Edits to an antibody Fv directed at a DUF861 protein

The target is a DUF861 domain-containing protein from Alphaproteobacteria. Its site consists mostly of β-strands, with aromatic and aliphatic side chains lying among acidic ones.

Target sequence: MTETRLDYERDGTTYVGEWAADVGAWRVHYDEWEFCHVLEGVCELTPDGGAPQRYTAGDSFVIEPGFSGVWRVVEPMRKRFVVRIG

Starting Fv: VH: QVQLVQSGGEVKKPGASVKVSCKASGYLSRSVSISWVRQAPGQGLEWMGWIYVRNDETNYEQKFQGRVTMTTDTSTGTAYMELRSLTSDDTAVYYCARAVNIDSPHLLGFGMDVWGQGTTVTVSS VL: DIQLTQSPDSLAVSLGERATINCKSSQSLLSEGQRINLLAWYQQKPGQPPKLLIYWANFRRSGVPDRFSGSGSGTDFTLTISSLQAEDVAVYYCQQILSDRYTFGGGTKVDIK

A model of the two together, with the target as the first chain:
């Protein structure tokens, strides 16, 4: 289960909000740019052909357009995000 | 800002085909779909289908399946909709509209936030 | 397919008064995995393409006046114009975006009484 709360949108290109999720994993392919700041929990992002990258509460990271791999929630988590499509 | 500019109006005879273009005049992210929506005179909005820019995946409304083809040309930022075997019931304004689709983990569509100006297609004997 | 039924078909409201438009879905639009109602509202003025006002049932798009609000959950949704202005004369449509096969409501024409 996931939950998204959108707090801000501008011109259909910039979206700001919070996302929460229970333990799980998803294959993803990003055409968008995303900034993440982890509020709670633990996630791992594993690029195709690469090693898992682990993030915990207080960490910030950017997902660049073209990322392809696995989004894994290791411990139930919440994050702030900024997504840009364009 | 993204703007969608459509090709000009057309008059067609029954049995003909029409191909409408929809050109983005700004950056068109691959995280969008382009929907085609038509509106007959005095009628409501009718969704015809969408094409996802990332992979050209299409989904057509049942009544248009077999008569419609939606394509994109990413090098020009242009989407196309071709409707074949036209009848007078196809007389309408045809709109393209983009919808943002953010995949997992956030999901999903935010509605059709940018619309083209519309292309009038008149089918008459 | 998900059917959307709007009511009323048309509505006449005095300037400055409240306009209320209803949209009923044949099945729940609440995304179980996301807990978001995947319902959008559009305004269409004569001779113009539709304009997105609200998505996720109640999120007002940037640039949309505060007098527009959306509410509801599951199968029953409402668009409210709290104080009708002359420029709000239009046809309003709901749309579901839960299914891969999008559908629109039949529209509600709003006029000044």
């Amino acid at each position: 289960m996931t939950e998204t709360r959108l707090d801000y949108e501008r011109d259909g290109t910039t979206y700001v909000g919070e996302w929460a999720a229970d333990v799980g994993a998803w294959r993803v392919h990003y055409d968008e740019w995303e900034f993440c700041h982890v509020l709670e929990g633990v996630c791992e992002l594993t690029p195709d052909g690469g090693a898992p990258q682990r993030y915990t509460a207080g960490d910030s990271f950017v997902i660049e357009p073209g990322f392809s791999g696995v989004w894994r929630v290791v411990e139930p988590m919440r994050k702030r995000f900024v997504v840009r499509i364009g | 800002q993204v703007q969608l500019v459509q090709s000009g109006g057309e008059v067609k005879k029954p049995g003909a085909s029409v191909k409408v273009s929809c050109k983005a005049s700004g950056y068109l992210s691959r995280s969008v779909s382009i929907s085609w929506v038509r509106q007959a005179p005095g009628q409501g909005l009718e969704w015809m289908g969408w094409i996802y820019v990332r992979n050209d995946e299409t989904n057509y409304e049942q009544k248009f399946q077999g008569r419609v083809t939606m394509t994109t040309d990413t090098s020009t930022g242009t989407a196309y909709m071709e409707l074949r075997s036209l009848t007078s019931d196809d007389t309408a304004v045809y709109y393209c509209a983009r919808a943002v689709n953010i995949d997992s983990p956030h999901l999903l569509g935010f509605g059709m936030d940018v619309w083209g100006q519309g292309t009038t297609v008149t089918v008459s004997s | 397919d998900i059917q959307l039924t709007q009511s009323p078909d048309s509505l006449a409201v005095s300037l400055g008064e409240r306009a209320t438009i209803n949209c009923k879905s044949s099945q729940s639009l609440l995304s179980e995995g996301q807990r978001i109602n995947l319902l959008a509202w559009y305004q269409q003025k004569p001779g113009q393409p539709p304009k997105l006002l609200i998505y996720w049932a109640n999120f007002r798009r940037s640039g949309v006046p505060d007098r527009f609000s959306g509410s509801g959950s599951g199968t029953d949704f409402t668009l409210t114009i709290s104080s009708l202005q002359a420029e709000d004369v239009a046809v309003y449509y709901c749309q579901q975006i839960l299914s891969d096969r999008y559908t629109f409501g039949g529209g509600t024409k709003v006029d000044i009484k």

Numbering is sequential along each chain. All structures and outcomes come from computational prediction, and none is confirmed by experiment. Each mutant is built on, and compared with, the best design so far.

(1) With lysine in place of heavy-chain Tyr52 and leucine in place of both light-chain Arg60 and Ile97, predicted affinity is essentially unchanged. None of these positions steadily contacts the target before or after, and the edits are dropped.

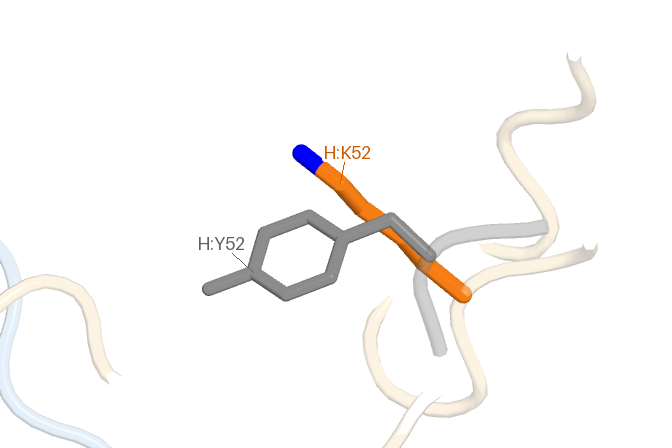
Heavy-chain Tyr52 (old, gray) and lysine (new, orange), with no target residue (blue in other close-ups) near enough to draw. The close-ups each come from a single predicted structure, whose polar contacts are dashed; the description keeps to bonds found in a majority of the models.

(2) Tyrosine in place of heavy-chain Val100, tryptophan in place of heavy-chain Phe110 and lysine in place of light-chain Gln34 are disfavored by the calculation. The original residues pack against target Tyr15 and Ile85 and hydrogen-bond to Thr2 and Thr4. The mutant cannot be placed reliably, leaving the cause open.

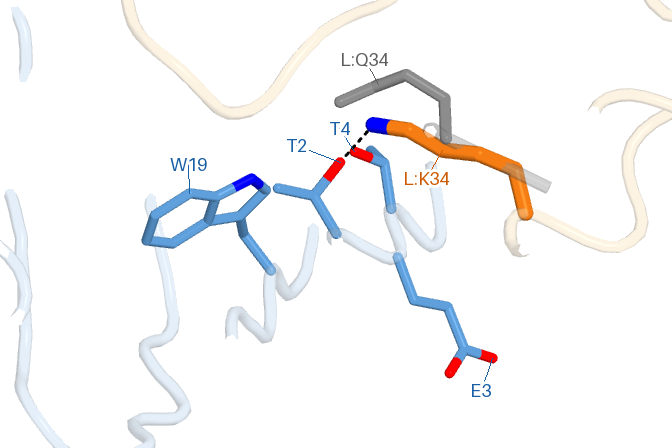
Lysine in place of light-chain Gln34, with target Thr2, Glu3 and Thr4.

(3) Glutamine in place of heavy-chain Asp103, valine in place of heavy-chain Pro105 and tryptophan in place of light-chain Gly33 give higher predicted affinity and are kept. In CDR-H3, the Gln103 backbone hydrogen-bonds to target Glu32, perhaps helped by the removal of a negative charge. Val105 still lies against target Trp19 and Trp71, exchanging Trp26 for Val28, while Trp33 preserves the backbone bonds to target Thr2. Individual contributions are unresolved.

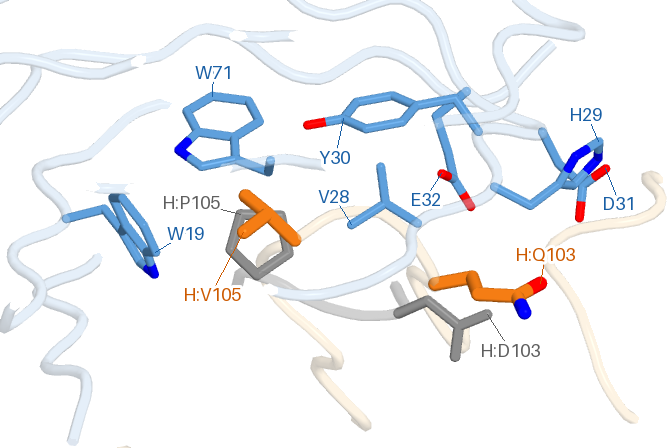
Glutamine and valine in place of heavy-chain Asp103 and Pro105, with target Trp19, Val28, Glu32 and Trp71.

(4) The mutant with lysine in place of heavy-chain Tyr52 and tyrosine in place of heavy-chain Leu107 is superior by the score and is carried forward. Tyr107 hydrogen-bonds to the backbone of target Arg27, which a leucine side chain cannot do. This is the likelier explanation, since Lys52 again makes no stable contact, but neither edit is tested alone.

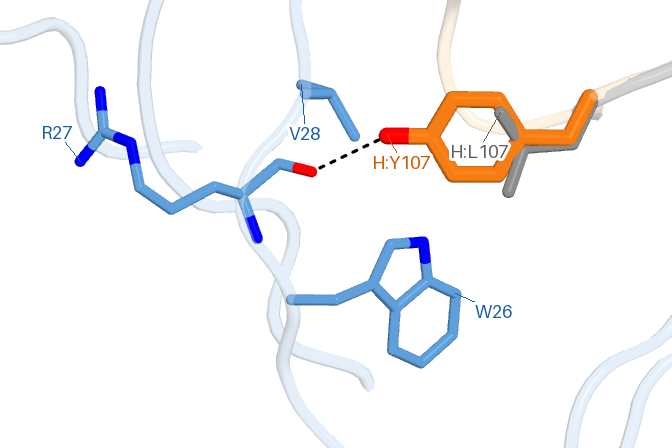
Tyrosine in place of heavy-chain Leu107, with target Trp26, Arg27 and Val28.

(5) Heavy-chain aspartate in place of Ser31 and methionine in place of Leu108 give lower predicted affinity. Ser31 hydrogen-bonds to target Glu32, whereas aspartate brings a probably repulsive charge beside target Asp31 and Glu32. Met108 only grazes target Thr4, against which leucine packs.

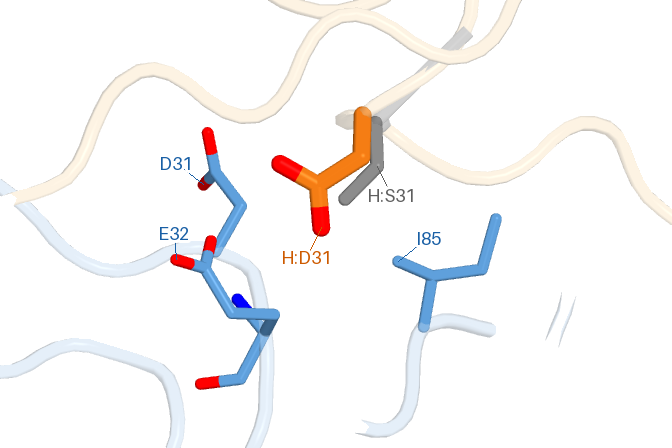
Aspartate in place of heavy-chain Ser31, with target Asp31, Glu32 and Ile85.

(6) With asparagine in place of heavy-chain Ser29 and serine in place of light-chain Arg61, the mutant is inferior by the score. Asn29 bonds to the backbone of target Ile85, but heavy-chain Tyr27 loses its hold on target Gly86. Removing a positive charge near target Glu9 and Asp11 may also matter.

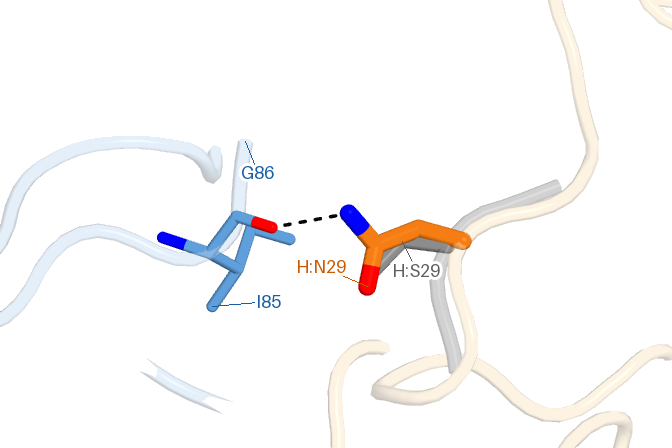
Asparagine in place of heavy-chain Ser29, with target Ile85 and Gly86.

(7) Heavy-chain histidine in place of Tyr27, serine in place of Arg30 and phenylalanine in place of Val100 are strongly disfavored by the calculation. His27 lacks tyrosine's contact with target Gly86, and Ser30 reduces a salt bridge with target Asp31 to a hydrogen bond. Phe100 still meets target Tyr15 and Ile85, but heavy-chain Ser31 loses its contacts, suggesting a broadly loosened CDR-H1.

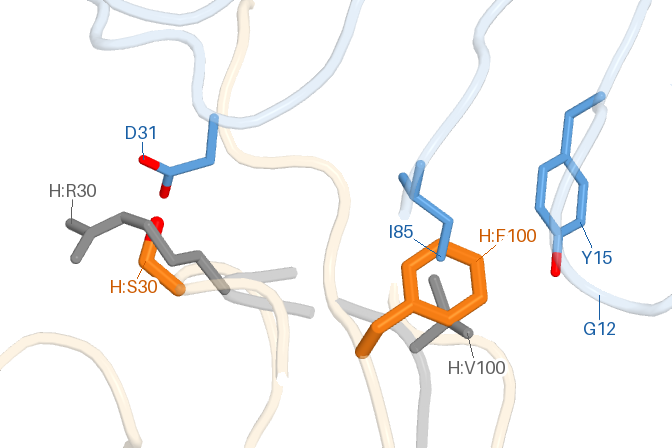
Serine and phenylalanine in place of heavy-chain Arg30 and Val100, with target Tyr15, Asp31 and Ile85.

(8) Arginine in place of heavy-chain Gly109 and lysine in place of light-chain Arg61 are favored by the calculation and retained. Arg109, like glycine, has no stable target contact. Lys61 forms a salt bridge with target Glu9, which arginine only brushes, and light-chain Ser62 gains hydrogen bonds to the same glutamate. With charge conserved at position 61, lysine's shape may fit better.

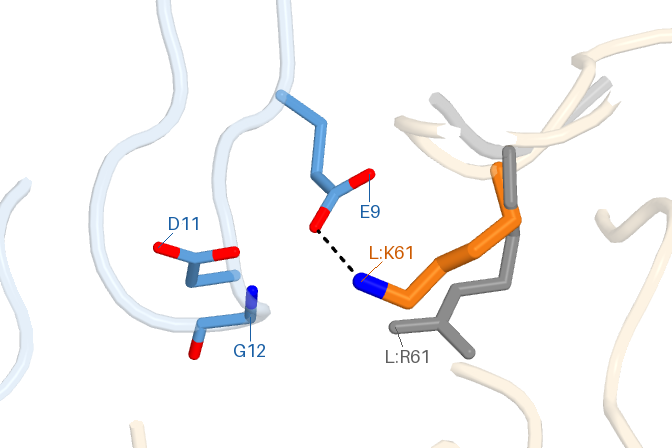
Lysine in place of light-chain Arg61, with target Glu9 and Asp11.

(9) With heavy-chain aspartate in place of Ser29 and leucine in place of Asp113, predicted affinity is much lower. The new residues contact target Gly86 and Gly12, respectively, but heavy-chain Tyr27 and Ser31 lose their hydrogen bonds to the target. As in mutant 6, a new contact at position 29 may come at its neighbors' expense.

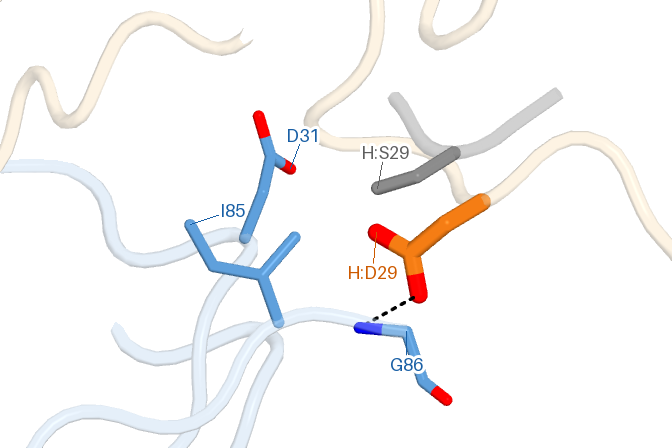
Aspartate in place of heavy-chain Ser29, with target Asp31, Ile85 and Gly86.

(10) Proline in place of heavy-chain Val100 and aspartate in place of light-chain Trp33 leave the score about level and are not kept. Proline, compact and nonpolar like valine, maintains packing against target Tyr15 and Ile85. Position 33 bonds to target Thr2 through its backbone, which may explain its tolerance of very different side chains.

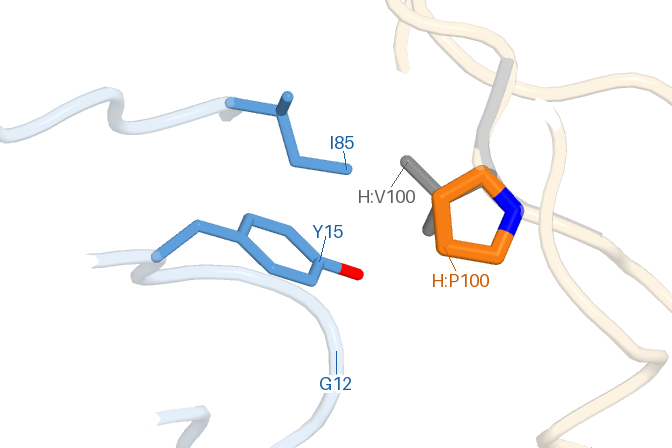
Proline in place of heavy-chain Val100, with target Gly12, Tyr15 and Ile85.

(11) The mutant with heavy-chain aspartate in place of Tyr27 and lysine in place of Ile102 is far inferior by the score. Asp27 loses target Gly86, and Lys102 gives up packing against target Tyr15 while forming salt bridges with target Glu32 and Glu34. The new charge pairs apparently cannot offset the losses.

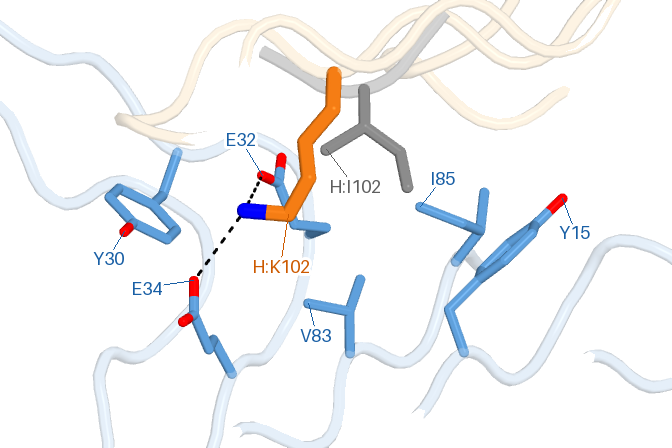
Lysine in place of heavy-chain Ile102, with target Tyr15, Glu32, Glu34 and Val83.

(12) Heavy-chain valine in place of Ser104 and phenylalanine in place of His106 lower the predicted affinity. Histidine hydrogen-bonds to target Glu34 and Lys79; phenylalanine cannot, and lies against target Thr2 and Trp26 instead. Val104 loses the backbone pairing with target His29 and takes over histidine's packing against target Trp19 and Phe81, suggesting a shifted loop.

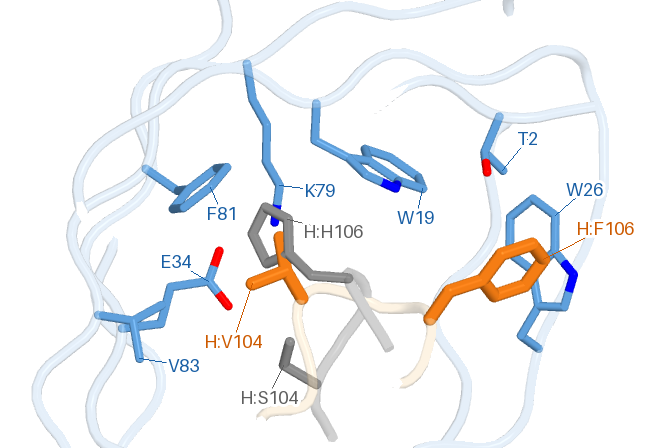
Valine and phenylalanine in place of heavy-chain Ser104 and His106, with the old binder overlaid on the new pose near target Trp19, Trp26, Glu34 and Lys79.

(13) Heavy-chain glutamine in place of Arg98 and leucine in place of Ser104 are heavily disfavored by the calculation. The shorter glutamine loses arginine's bonds to the backbone of target Asp11 and Gly12. Leu104 packs against target Tyr30, Glu32 and Val83 but, like valine, forfeits the His29 pairing, which may require a small residue.

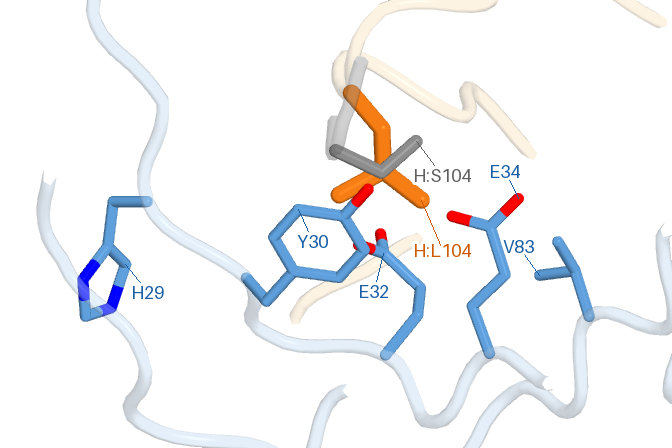
Leucine in place of heavy-chain Ser104, with target His29, Tyr30, Glu32 and Val83.

(14) Heavy-chain lysine in place of Ser31 and isoleucine in place of Val32 give much lower predicted affinity. Lys31 touches target Asp31 and Glu32 without forming a salt bridge, and Ile32 makes no stable contact. Heavy-chain Tyr27, Arg30 and Ser104 each lose an interaction. Taken with mutant 5, this suggests that small size matters more than charge at heavy-chain position 31.

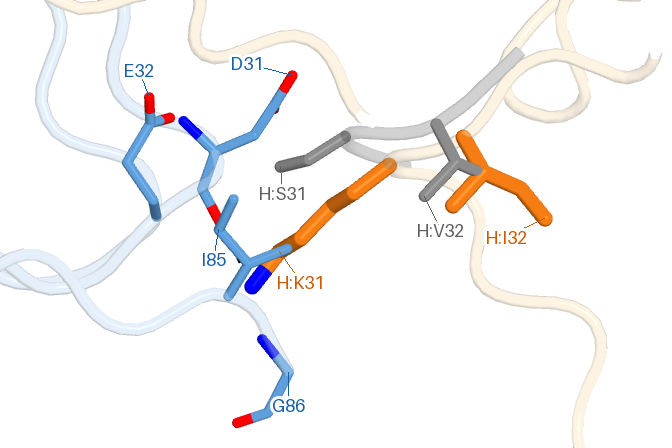
Lysine and isoleucine in place of heavy-chain Ser31 and Val32, with target Asp31, Glu32 and Ile85.

(15) With phenylalanine in place of both heavy-chain Leu108 and light-chain Tyr55, predicted affinity is higher, and both edits are kept. Phe108 packs against target Thr4 and Phe81, where leucine only skims Thr4. Framework Phe55 retains target Leu6 and adds Glu9. Fuller packing at either position could explain the gain.

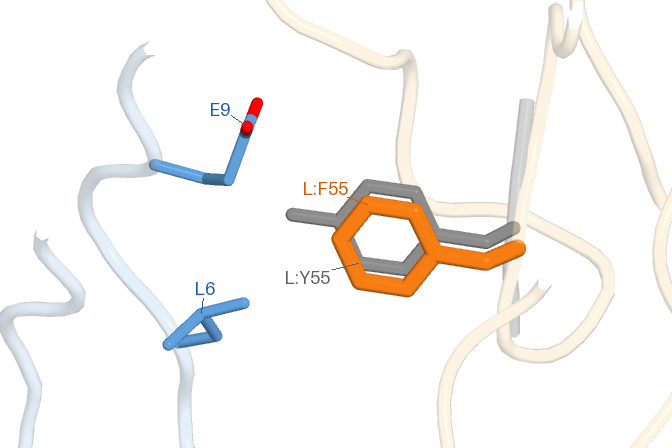
Phenylalanine in place of light-chain Tyr55, with target Leu6 and Glu9.

Mutant 15 is the best design overall, far superior to the start by the score, and its interface is confidently predicted. It carries heavy-chain Lys52, Gln103, Val105, Tyr107, Phe108 and Arg109, with light-chain Trp33, Phe55 and Lys61.

Final Fv: VH: QVQLVQSGGEVKKPGASVKVSCKASGYLSRSVSISWVRQAPGQGLEWMGWIKVRNDETNYEQKFQGRVTMTTDTSTGTAYMELRSLTSDDTAVYYCARAVNIQSVHYFRFGMDVWGQGTTVTVSS VL: DIQLTQSPDSLAVSLGERATINCKSSQSLLSEWQRINLLAWYQQKPGQPPKLLIFWANFRKSGVPDRFSGSGSGTDFTLTISSLQAEDVAVYYCQQILSDRYTFGGGTKVDIK

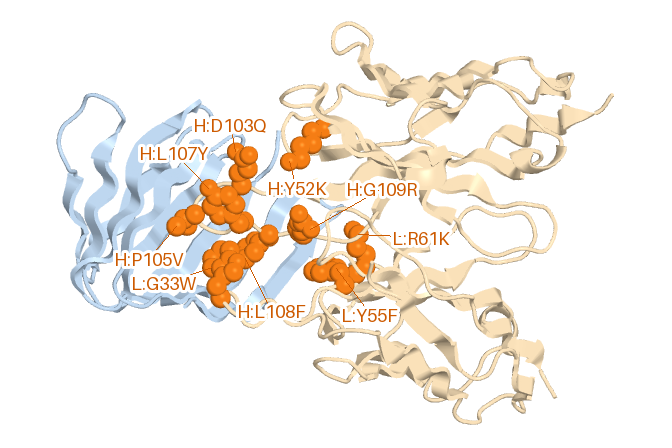
The final complex, with the target pale blue, the binder pale orange and side chains differing from the start as orange spheres.

The predictions favor a heavy chain whose CDR-H3 covers the target's nonpolar surface: compact Val100 and Ile102 on target Tyr15 and Ile85, Val105 among the target's tryptophans, and Phe108 on target Phe81. Heavy-chain Arg98, a small Ser104 and Tyr107 bond to the target backbone, while His106 combines ring packing with polar bonds. CDR-H1 is best left with Tyr27 at the target's C-terminus and Arg30 and Ser31 at its acidic loop. In the light chain, aromatic residues 55, 56 and 59 cover target Leu6, and Lys61 and Ser62 engage target Glu9.

Although no edit is tested singly, the predictions argue against heavy-chain designs that replace Tyr27, Ser29 or Arg98, put charge at 31 or 102, enlarge 100 or 104, or remove the hydrogen bonding of 106. New contacts appear not to pay when they displace these existing ones.